Client: How does a binder grip helices that mix oily leucines and phenylalanines with acidic side chains? That is the problem at this site on transcription factor E from Methanocaldococcus jannaschii.

The target is: MLNDPLVQEVLFNIFEGDEKGFEVIDVLLEKGETTEEEIAKELGVKLNVVRKLLYKLYDARLVDYKRWKDEDTNWYSYTWLPTLEKLPYVVKKKINELIKDLEKKLEFEKNNMFFFCPNCNVRFTFEEAMDYGFSCPGCGNMLQEFDNSELIKDLEEQIKFLKEELKNNPFLK

My starting nanobody is: EVQLVESGGGLVQPGGSLTLSCAASGFTFSKAAMAWYRQAPGKKRELVAGIWPLGLALYMDSVKGRFTISRDNAKNSVYLQMNSLRAEDTAVYYCARDDTFRKPDYYYIHWGQGTLVTVSS

This is the structural model for those sequences.
């Protein structure tokens, strides 16, 4: 399950690119239920790093917490536990969000004409190019028409790939 | 500023192999999807392969099974291993950052000079 390449990419996105999120999950799976202090100790990182990752996991519904009363001090303590039975749903929801974002980009590419400056490697919509008089604002060179047909094909292939994963990936069923 | 520097191109016989490299700087490489494109003489630039931040790869049908895209996030580098090369693989190859999550109101195309691959007997 966690070794599936697409699941890993989705989790990485949920962590906002922080690889320590995988290590936090690993500690929770190993210990089953533990404190943020123990996770931080195990990983050798600051407590606030672990706390931020736990909140991202909690917001994604991949972990939960329990509150315990310490019999010696009468203070509440908090423990965290994985709720990975929700992982297929969470991943599926995120993939659908990614598909929607790609479809918005595809619609943008299909509904616009583009121009570019080969010297600056910057692309403009037709409306932006008109505002600049078809001269690059960075270098003054004439803007050239940009053919985005291969980018459209790229977006379509990415959408197709994600839709096939939703349909065929055993983990997502 | 984003910089992508391709290398490893050259002249190769049909059936031969080459490895292309792309050194990246100016952005958080480990969080970015990357791609290889190519442009043959007189043709439009076309996607060859793409790779997600953790290594999940996507290939166009024309190269599937012959080409392998990979990345080394510690070296900020992306690679294209090209095997069983054919004459139709002759092109200038470009490394690109795939910015699929950008706002729709602009799009940066970031590639370097490219590296020429010539497949001929």

Consultant: It has to cover the oily patches without burying charges unpaired. All the structures and binding outcomes we discuss are computed, not measured. Numbering is sequential along each chain, with no antibody scheme.

Client: What about D to M at position 105, in CDR3? That aspartate has no steady partner.

Consultant: Predicted binding is about the same, so the start remains the running best. M105 makes a backbone hydrogen bond to target K105, which needs no particular side chain.

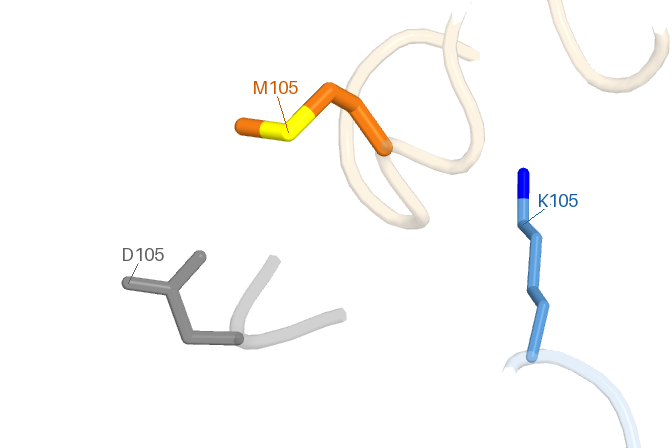
D to M at position 105 near target K105, with the old binder laid onto the new pose, the old side chain gray, the new orange and the target blue. The close-ups each come from a single predicted structure, whose polar contacts are dashed; the text follows the consensus of the predictions, so the two can differ.

Client: And D to Y at position 98? Binder D98 sits near another acid, target D154.

Consultant: The model sees no real change, and D98 stays. Tyrosine rests against target D154 and Q158 in a shifted pose. Relieving that repulsion seems insufficient by itself.

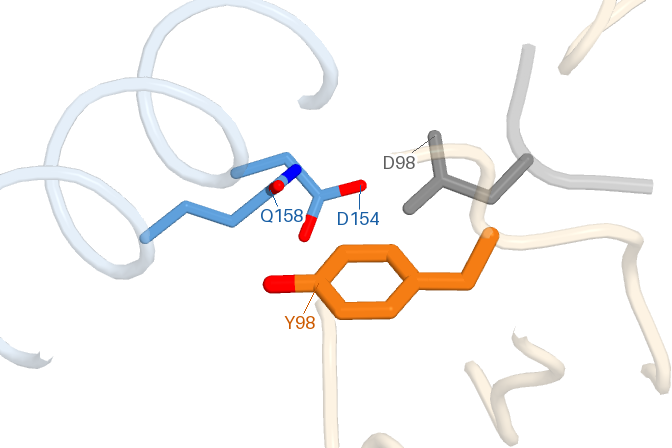
D to Y at position 98, with target D154 and Q158.

Client: Take W to H at position 52, in CDR2, with P to R at position 104, in CDR3. The tryptophan touches target L6, E9 and L162; the proline has no lasting contact.

Consultant: This variant is far less likely to bind, by the model, and is dropped. No reliable pose emerges. Histidine may be too small and polar for that patch, but neither mutation is isolated.

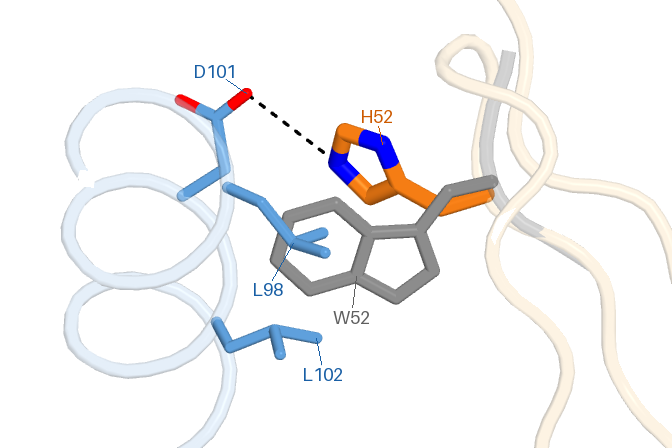
W to H at position 52, with the old binder laid onto the new pose near target L98, D101 and L102.

Client: What of L to A at position 56? This CDR2 leucine meets target L6, E9 and F161.

Consultant: It is expected to hurt, though with some doubt, so leucine stays. Alanine keeps the backbone hydrogen bond to target E9 and touches P5, but loses L6 and F161. Lost hydrophobic coverage is the likely cost.

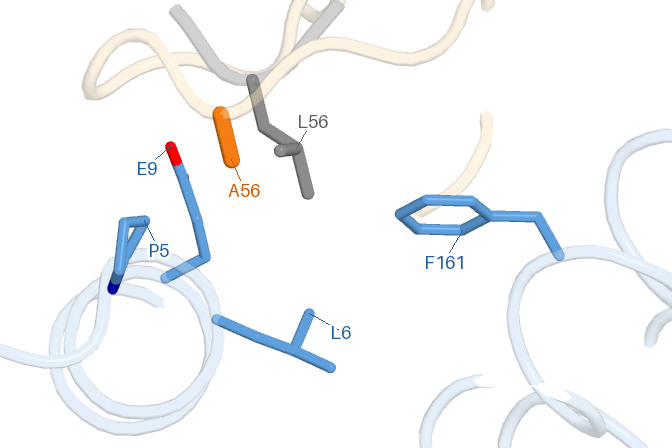
L to A at position 56, with target P5, L6, E9 and F161.

Client: Consider L to N at position 58 with D to N at position 98. The CDR2 leucine lies against target Q158 and F161, and the aspartate is near target D154.

Consultant: The pair is expected to hurt and is set aside. The binder sits differently: its N58 touches target F12 and hydrogen-bonds to E19, while its N98 has no stable partner. Either mutation, or both, could be responsible.

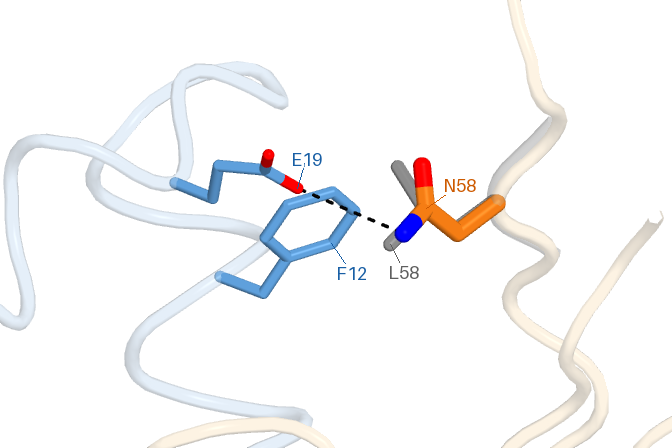
L to N at position 58, with the old binder laid onto the new pose near target F12 and E19.

Client: How about A to S at position 32, a CDR1 residue without a steady contact?

Consultant: Binding is predicted to be about as likely, so alanine stays. Serine also finds no partner, which may explain the indifference.

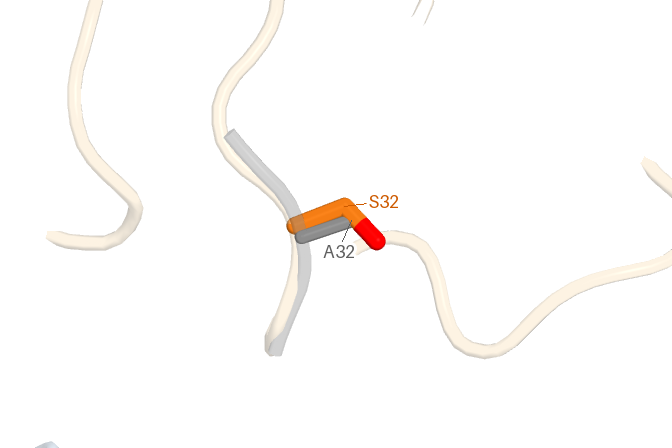
A to S at position 32, with no target residue close enough to draw.

Client: And P to I at position 53 with Y to I at position 107? The CDR2 proline touches target F12, and the CDR3 tyrosine touches target R123.

Consultant: Together they are expected to hurt badly, and neither is kept. The model cannot place the binder with confidence. Proline may hold CDR2 in shape, though losing the tyrosine could also matter.

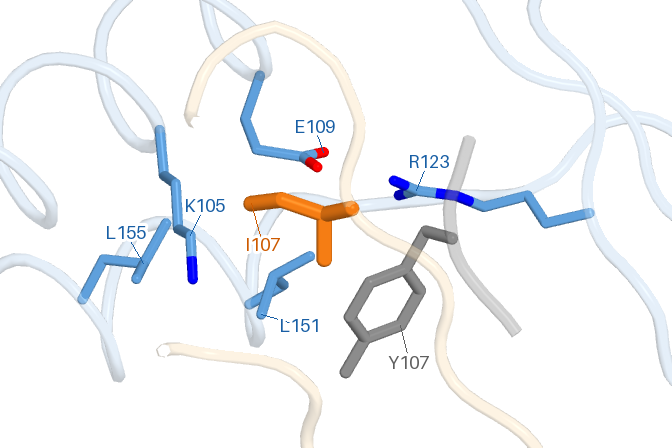
Y to I at position 107, with target K105, E109, R123, L151 and L155.

Client: What about W to Y at position 52, replacing the ring that meets target L6, E9 and L162?

Consultant: That variant is more likely to bind, by the model, and becomes the running best. Tyrosine keeps target E9 and trades the leucines for F161. A ring with a hydroxyl may suit this partly polar surface, although the contacts alone don't explain the gain.

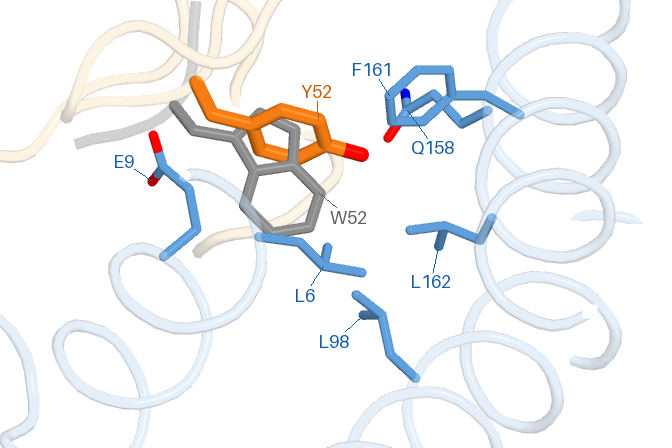
W to Y at position 52, with target L6, E9, F161 and L162.

Client: On that background, what does L to N at position 58 do alone? The leucine now touches just target F161.

Consultant: It is expected to be neutral, and leucine stays. Asparagine also reaches target F161, so leucine appears dispensable in this setting.

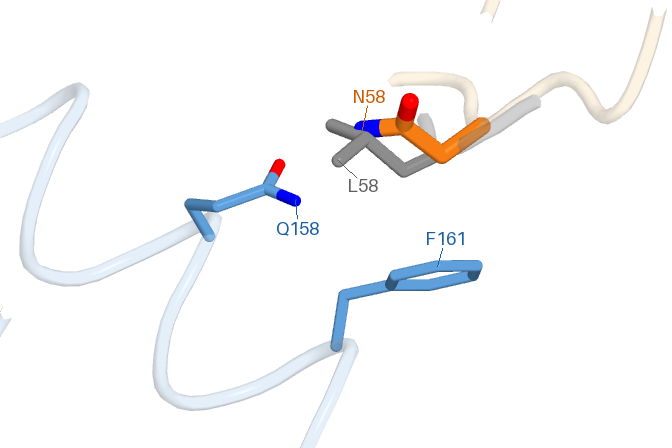
L to N at position 58, with target Q158 and F161.

Client: And T to V at position 100? This CDR3 threonine hydrogen-bonds to target Q158.

Consultant: The prediction stays about level, so the running best stands. Valine nestles against target L102 and Q158, perhaps trading a hydrogen bond for packing of similar worth.

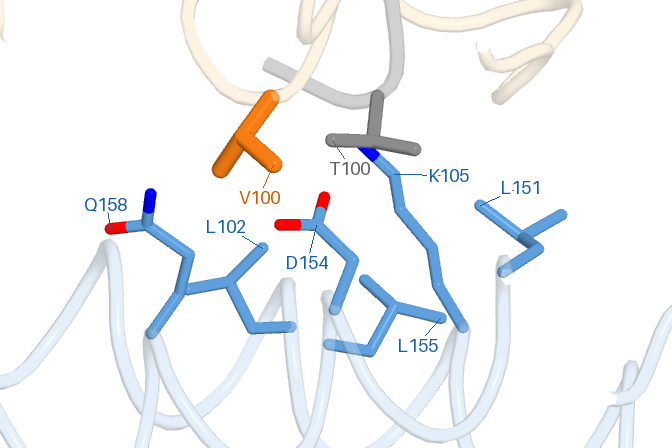
T to V at position 100, with target L102 and Q158.

Client: What of P to R at position 53, where proline leans on target F12?

Consultant: By the model, this variant is far less likely to bind, so proline stays. There is no trustworthy pose to inspect. A long, charged side chain plausibly sacrifices both loop rigidity and a compact hydrophobic contact.

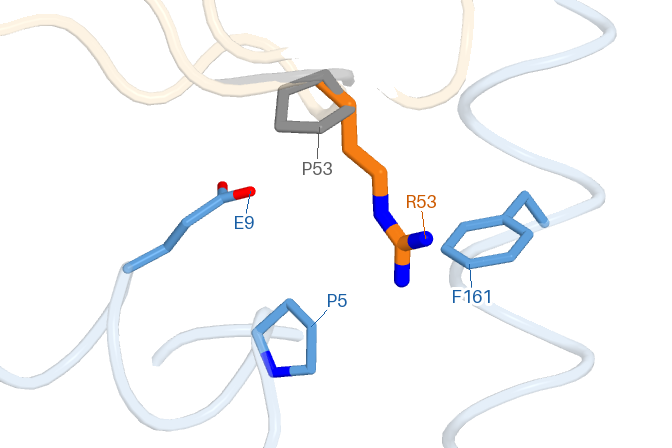
P to R at position 53, with the old binder laid onto the new pose near target P5, E9 and F161.

Client: And L to R at position 54? This CDR2 leucine contacts target Q8, E9, F12 and F22, with a backbone hydrogen bond to E9.

Consultant: It is expected to help, and joins Y52 in the running best. Arginine keeps those contacts, adding a hydrogen bond to target Q8 and a salt bridge with E19. Its hydrocarbon stem probably stands in for leucine while its charged tip reaches polar partners.

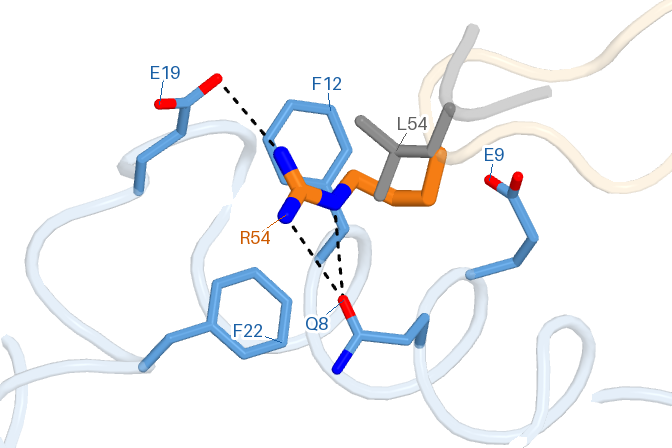
L to R at position 54, with target Q8, E9, F12, E19 and F22.

Client: How about D to N at position 105, where the binder's aspartate still lacks a regular partner?

Consultant: Modelled binding is essentially unchanged, and aspartate stays. Asparagine touches target F108, but as with methionine, removing this charge brings no evident benefit.

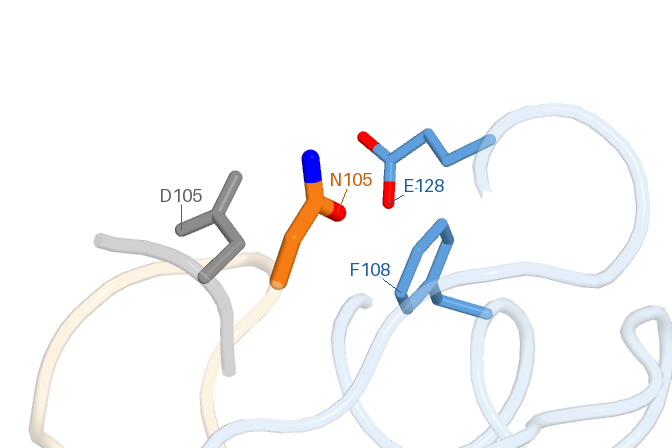
D to N at position 105, with target F108 and E128.

Client: What about Y to W at position 52 with T to V at position 100? The tyrosine touches target E9 and F161, and the threonine now makes a backbone hydrogen bond to target K105.

Consultant: The pair is expected to help, giving a new running best. Tryptophan meets target E9, L98 and L162 and hydrogen-bonds to Q158. Valine keeps the backbone bond and lies against target D154, L155 and Q158. Neither earns the credit alone: without binder R54, tyrosine is preferred and valine is neutral. Their value may depend on each other or on that arginine.

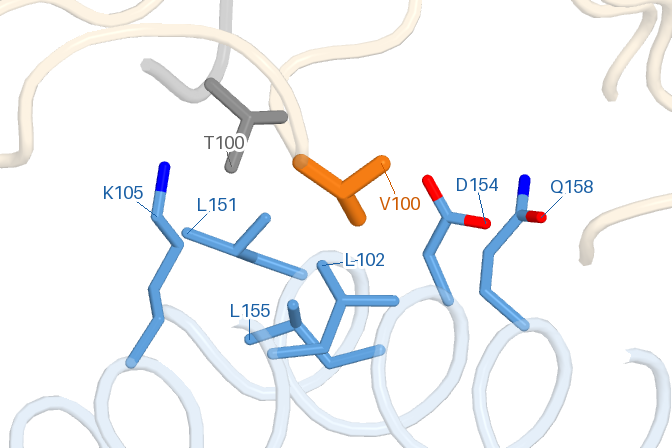
T to V at position 100, with target K105, D154, L155 and Q158.

Client: Which design comes out best overall?

Consultant: That variant, with this sequence: EVQLVESGGGLVQPGGSLTLSCAASGFTFSKAAMAWYRQAPGKKRELVAGIWPRGLALYMDSVKGRFTISRDNAKNSVYLQMNSLRAEDTAVYYCARDDVFRKPDYYYIHWGQGTLVTVSS

With W52 restored, it differs from the start only by L to R at position 54 and T to V at position 100. It is far more likely to bind than the start, by the model, and its predicted interface is moderately confident.

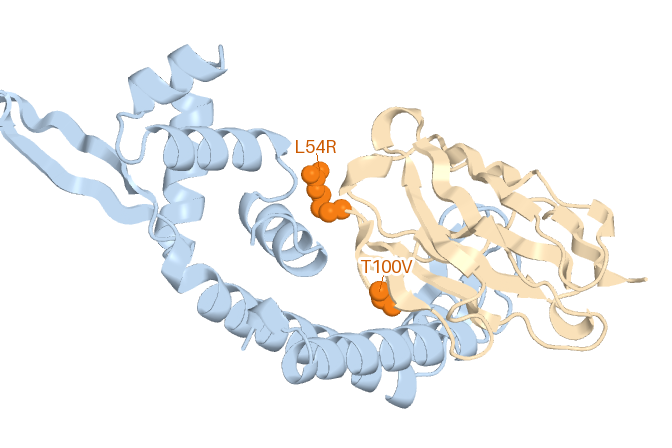
The final complex, with the target pale blue, the binder pale orange, and binder R54 and V100 as orange spheres.

Client: So what does this target want from a binder?

Consultant: The predictions favor an interface carried by CDR2. That means a large aromatic at position 52, proline at 53 against target F12, and arginine at 54 spanning the target's phenylalanines to reach E19. Position 56 probably needs leucine's bulk, while the backbone of positions 54 to 56 hydrogen-bonds to target E9. In CDR3, valine at 100 is favored alongside W52 and R54.

They argue against arginine at 53 and, less certainly, histidine at 52 or alanine at 56. Simply removing the binder's acids at 98 or 105 offers no predicted gain. Positive charge seems useful where it preserves packing and reaches a specific acid.